The starting design is a nanobody modelled against a DUF732 domain-containing protein from Auritidibacter. Every structure and outcome here reflects how a prediction model sees the interface, and none comes from a laboratory measurement. Residues are numbered sequentially along each chain, without an antibody numbering scheme.

Target sequence: MNTTTRTLTAISVATLALTGCTQTQEEPTTPQTSPDTTLQDNAYIQQLGDHYVTGNREELLHIGYEHVCYLLEEQHTINGRVIEGTISSTADNNDIQPYTAGRIVEASTDYLCPEVQNNFEPDVYQTGPYKNKTFY

Starting nanobody: QVQLQESGGGLVQAGGSLRLSCAASGTTVSSYSTGWYRQAPGKQREWVAGITTLGTKLYADFVKGRFTISRDNAKNTVFLQMNSLKPEDTAVYYCNRREDYRSRHTGPWGKGTQVTVSS

The nanobody sits against a largely helical, acidic surface. Its Ser33 in CDR1 and Thr53 in CDR2 hydrogen-bond to target Glu66, while framework residues Tyr37 and Trp47 meet target Glu74 and Tyr70. In CDR3, Arg98 forms salt bridges with target Glu73 and Glu74, Arg102 with Asp41, and Arg104 with Glu115.

The first design has histidine in place of Ser33 and asparagine in place of Arg102. Predicted binding weakens relative to the start. Ser33 hydrogen-bonded to target Glu66, and Arg102 touched target Thr37 and Tyr65 besides pairing with Asp41. The new complex has no reliable pose, and the two effects cannot be separated.

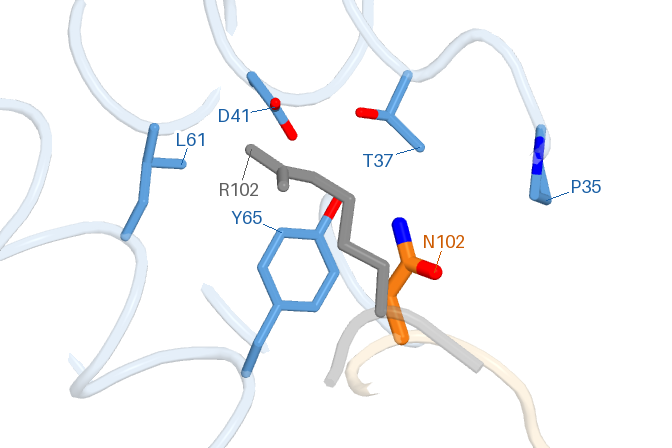
Asparagine in place of Arg102 near target Thr37, Asp41 and Tyr65, with the old side chain gray, the new one orange and target residues blue. In every panel, a dashed line is a polar contact in that particular model; the description keeps to bonds found in a majority of the models.

With glycine in place of Arg102 alone, the predicted outcome is a loss of affinity. The pose is uncertain, but glycine has no side chain to supply the salt bridge to target Asp41, the hydrogen bond to Thr37 or the packing against Tyr65.

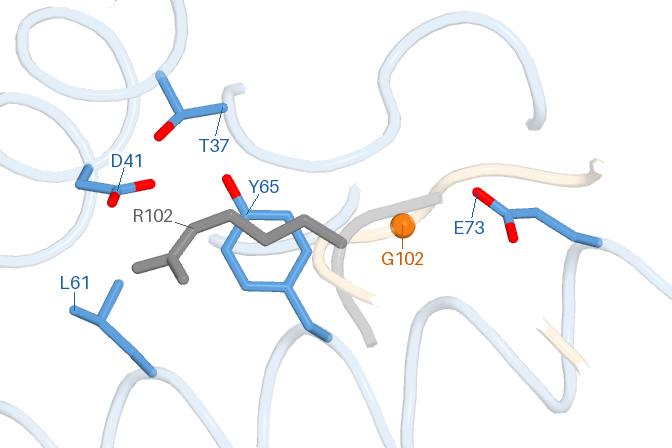
Glycine in place of Arg102, overlaid on the earlier pose near target Thr37, Asp41 and Tyr65.

The next design has histidine in place of Arg102. What follows is impaired binding in the model, again without a dependable pose. Histidine is shorter and mostly neutral, which suggests that reaching target Asp41 takes arginine's length and charge.

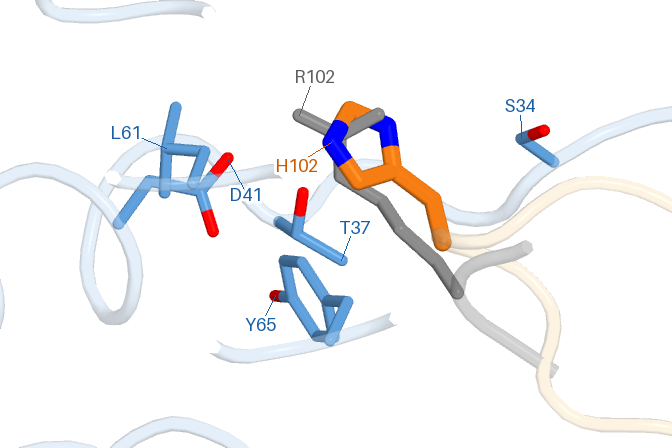
Histidine in place of Arg102, beside target Thr37, Asp41 and Tyr65.

The affinity predicted with serine in place of Thr52 and lysine in place of Arg98 trails that of the start. Thr52 rested on target Glu66, and Arg98 lay against Tyr70 while bridging Glu73 and Glu74. Serine lacks a methyl group and lysine lacks arginine's broad, flat tip. Either could matter, and no trustworthy pose emerges.

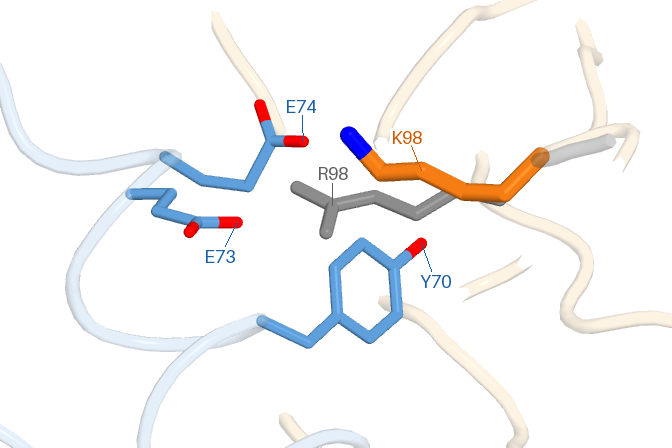
Lysine in place of Arg98, overlaid on the earlier pose beside target Tyr70, Glu73 and Glu74.

With tyrosine in place of Leu58 and arginine in place of Tyr101, the interface is expected to become weaker. Leu58 packed against target His67 and Tyr70, and Tyr101 against His62, Tyr65 and Glu66, with a hydrogen bond to target Glu58. The model cannot place this variant confidently, so its contacts are unknown.

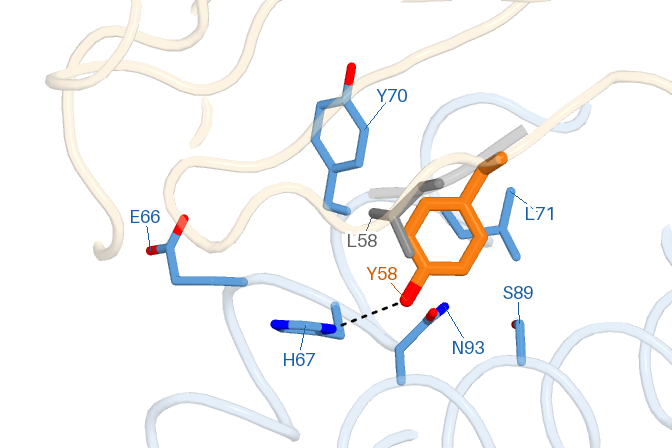
Tyrosine in place of Leu58, near target His67, Tyr70 and Leu71.

Isoleucine in place of Ser33 greatly improves predicted binding over the start. The hydrogen bond to target Glu66 gives way to packing on both Glu66 and Tyr70, and the backbone of binder Arg45 gains a hydrogen bond to target His76. The branched side chain probably fills space that serine left open. This becomes the best design so far, and Ile33 carries forward.

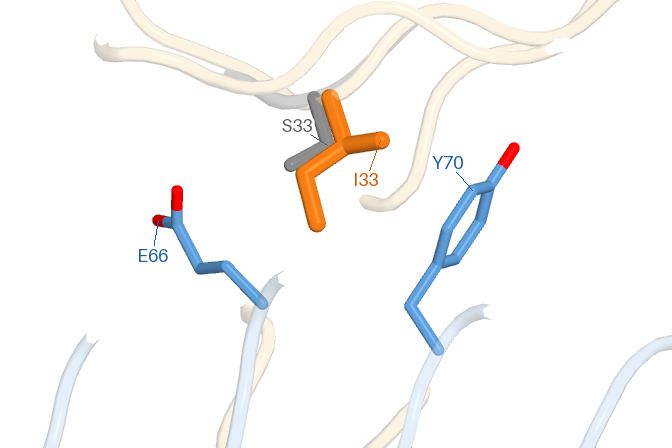
Isoleucine in place of Ser33, beside target Glu66 and Tyr70.

For tyrosine in place of Gly50 and serine in place of Thr56, the prediction is a large loss of affinity against the best design so far. Gly50 only grazed target Tyr70, and Thr56 leaned on target Asn93. A ring may not fit where glycine sat, but paired replacements and an unresolved pose leave that untested.

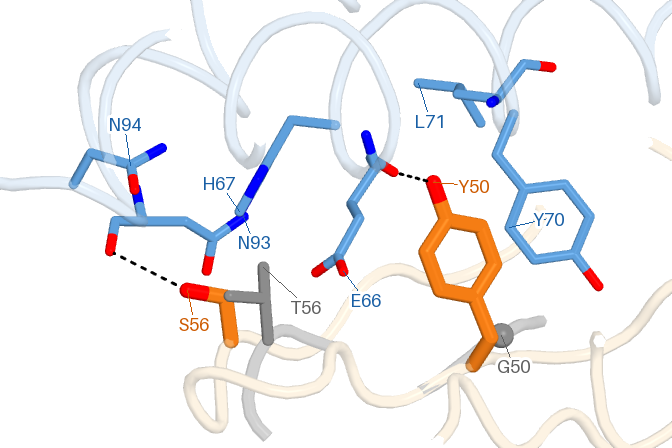
Tyrosine in place of Gly50 and serine in place of Thr56, near target His67, Tyr70 and Asn93.

Another design takes asparagine in place of Thr53 and glutamate in place of Asp100. Modelled binding is severely impaired. Thr53 held target Glu66 through both backbone and side chain, whereas Asp100 scarcely reached target Ser34 and Pro35. Disturbing Thr53 seems the likelier cause, though neither replacement is isolated and the pose is unreliable.

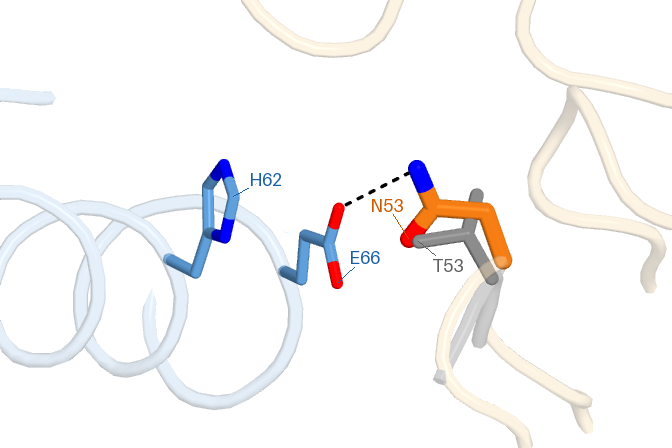
Asparagine in place of Thr53, near target His62 and Glu66.

The computed affinity with glutamine in place of Arg98 falls far below that of the best design so far. Neutral glutamine gives up the salt bridges to target Glu73 and Glu74 and only brushes Tyr70 and Glu73. Binder Gln44 also loses its packing on target His76. This acidic patch appears to need positive charge, perhaps arginine's in particular, given the earlier design containing lysine.

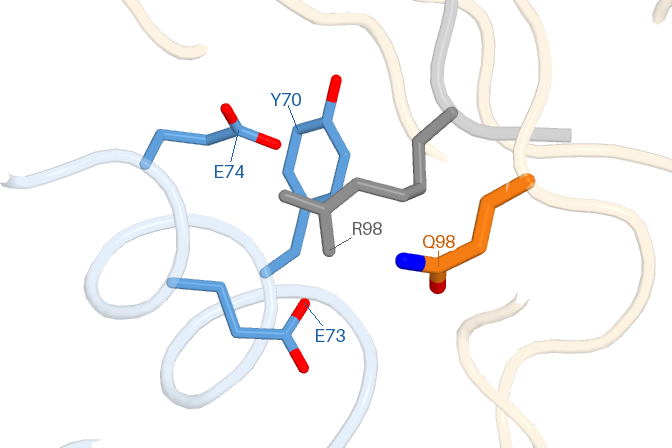
Glutamine in place of Arg98, beside target Tyr70, Glu73 and Glu74.

With tyrosine in place of Leu58, now the only replacement, the predicted interface becomes much weaker. Tyrosine hydrogen-bonds to target His67 and packs on Leu71, but gives up leucine's contact with Tyr70. Nearby, binder Thr56 gains packing on target His67, and the backbone of binder Lys57 loses its hydrogen bond to target Asn93. The new contacts apparently cannot make up for leucine's fit.

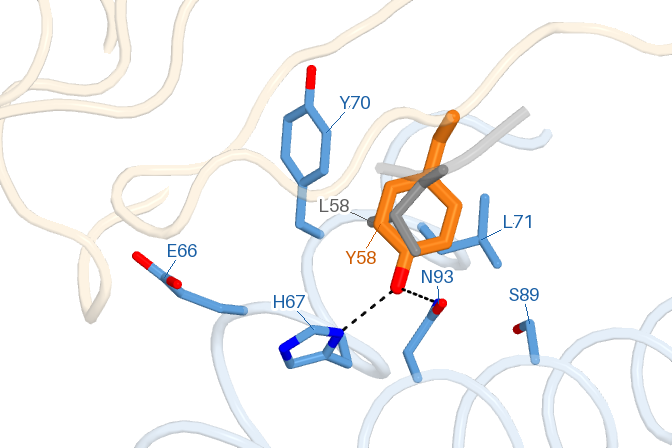
Tyrosine in place of Leu58, among target His67, Tyr70, Leu71 and Asn93.

Threonine in place of Ile33 leaves predicted binding about unchanged, and isoleucine stays. Threonine hydrogen-bonds to target Glu66, as serine did, yet packs on Tyr70, as isoleucine does. A branched side chain that reaches Tyr70 therefore seems to be what counts.

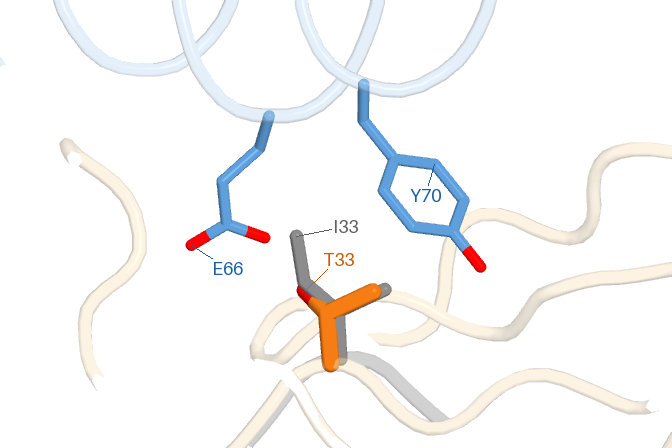
Threonine in place of Ile33, beside target Glu66 and Tyr70.

For valine in place of Gly35 and glutamine in place of Arg102, the predicted outcome is a steep drop in affinity. Valine adds bulk where glycine lightly touched target Tyr70, and glutamine lacks the charge that paired with target Asp41. This agrees with the other replacements of Arg102, but there is no firm pose and valine's share is unknown.

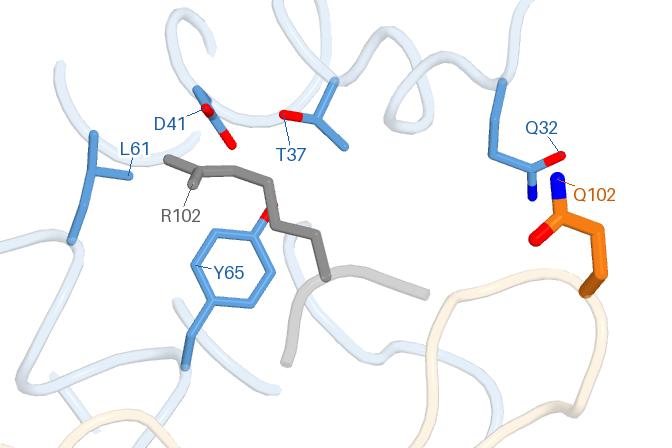
Glutamine in place of Arg102, overlaid on the earlier pose near target Thr37, Asp41 and Tyr65.

The next design has isoleucine in place of Thr34 in CDR1, and modelled binding is enhanced. The contacts do not explain why: both residues hardly touch target Tyr70, and binder Lys57 even loses its backbone hydrogen bond to target Asn93. Isoleucine might steady the loop from within. With Ile33 and Ile34, this is now the best design so far.

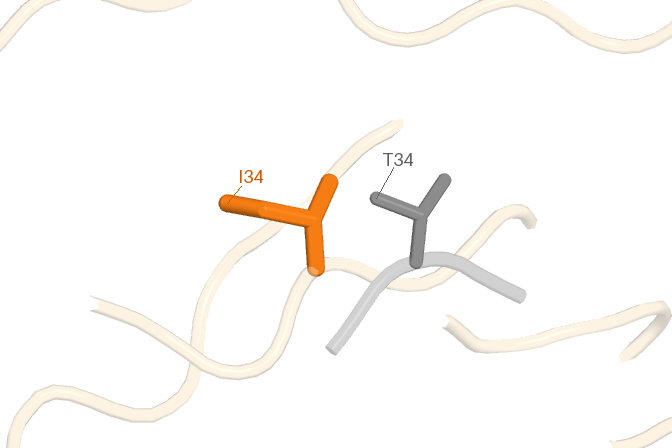
Isoleucine in place of Thr34, with no target residue close enough to draw.

The affinity expected with asparagine in place of Pro108 lags far behind that of the best design so far. Neither residue makes a lasting contact with the target, yet the pose shifts. Proline restricts the backbone, so it may hold CDR3 in a useful shape.

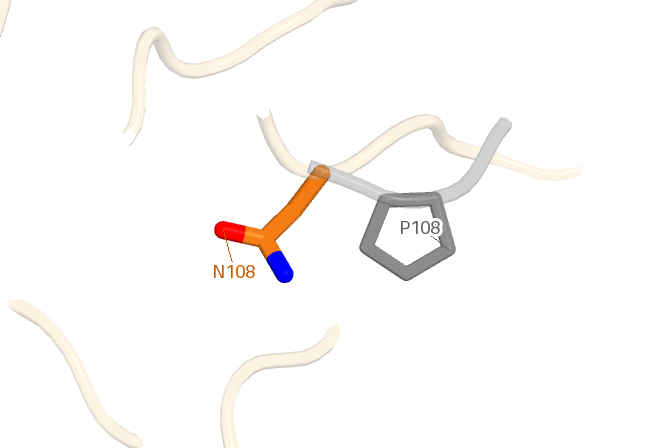
Asparagine in place of Pro108, with the old binder overlaid on the new pose and no target residue close enough to draw.

With aspartate in place of Leu54 and isoleucine in place of Thr56, the predicted interface becomes stronger. Aspartate keeps leucine's packing on target His62 and adds hydrogen bonds to His62 and His67, despite lying near the like-charged Glu66. Isoleucine keeps the contact with target Asn93 and also reaches His67. Meanwhile, binder Leu58 loses its packing on target His67, and binder Tyr101 on His62. Better engagement of the histidines plausibly outweighs these costs, though neither replacement can be credited alone. Both carry forward in the best design so far.

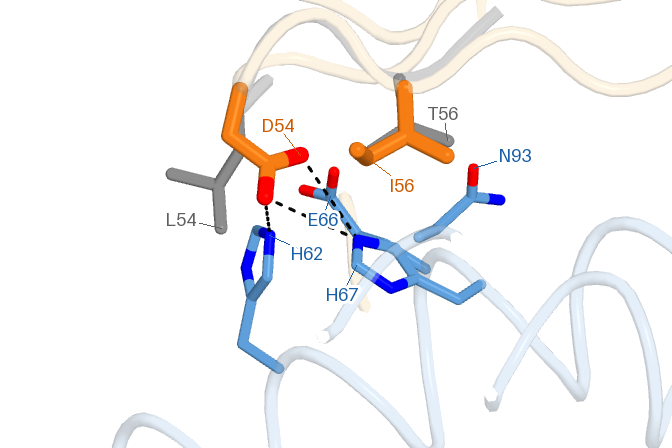
Aspartate in place of Leu54 and isoleucine in place of Thr56, among target His62, Glu66, His67 and Asn93.

Isoleucine in place of Leu58 weakens predicted binding relative to that design. Leucine now rests on target Tyr70 and Leu71, whereas isoleucine rests on His67 and Leu71, and binder Asp54 loses its hydrogen bond to His67. Like tyrosine, isoleucine gives up Tyr70, suggesting that leucine's exact shape matters.

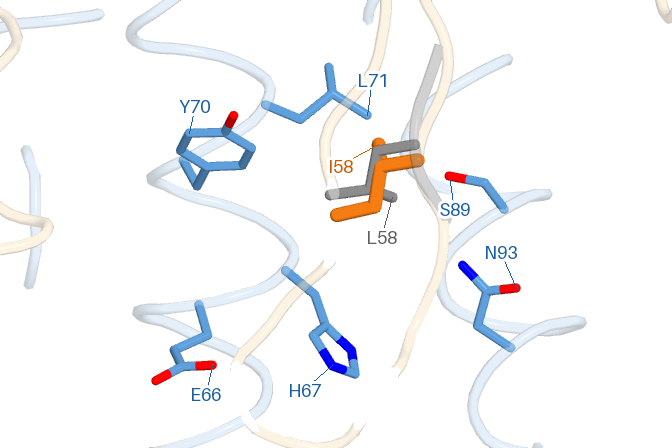
Isoleucine in place of Leu58, near target His67, Tyr70 and Leu71.

For lysine in place of Thr53, the model predicts a loss of affinity. Although opposite in charge to target Glu66, lysine makes no stable target contact, so threonine's hydrogen bonds and packing there disappear. Binder Asp54 also loses its packing on target His62 and its bond to His67, and binder Arg104 its packing on target Glu115. Close fit seems to matter more here than charge.

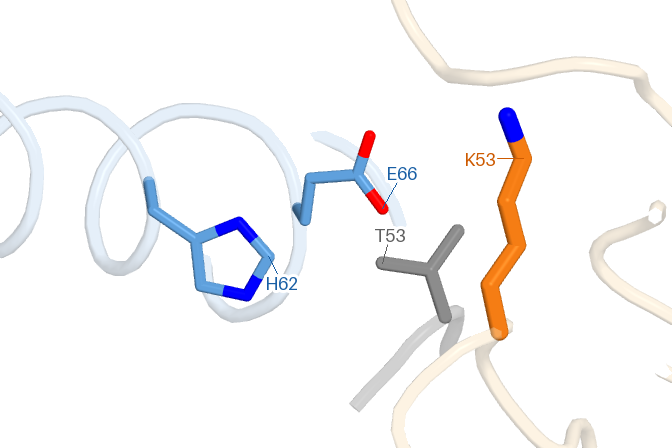
Lysine in place of Thr53, near target His62 and Glu66.

The best design overall carries Ile33, Ile34, Asp54 and Ile56. Its predicted binding is far better than that of the start, and its interface is modelled with confidence.

Final nanobody: QVQLQESGGGLVQAGGSLRLSCAASGTTVSSYIIGWYRQAPGKQREWVAGITTDGIKLYADFVKGRFTISRDNAKNTVFLQMNSLKPEDTAVYYCNRREDYRSRHTGPWGKGTQVTVSS

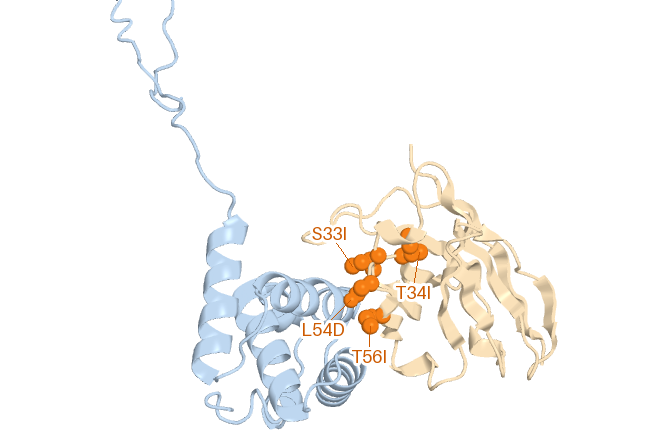
The whole final complex, with the target pale blue, the binder pale orange and side chains that differ from the start as orange spheres.

Against this target, the predictions favor close packing around its Tyr70, with a branched isoleucine or threonine at binder position 33 and leucine at 58, alongside the unaltered Trp47. They favor arginine at 98 for target Glu73 and Glu74 and at 102 for Asp41, while Arg104, never varied, pairs with Glu73 and Glu115. Target Glu66 suits the short, hydrogen-bonding Thr53, and the patch formed by target His62, His67 and Asn93 suits Asp54 and Ile56 together. Away from the main contacts, isoleucine at 34 and proline at 108 are preferred.

The predictions argue against removing the charge at 98 or 102, putting lysine at 53, or reshaping Leu58. Enlarging Gly35 or Gly50 also calls for caution, although each was changed only alongside another replacement.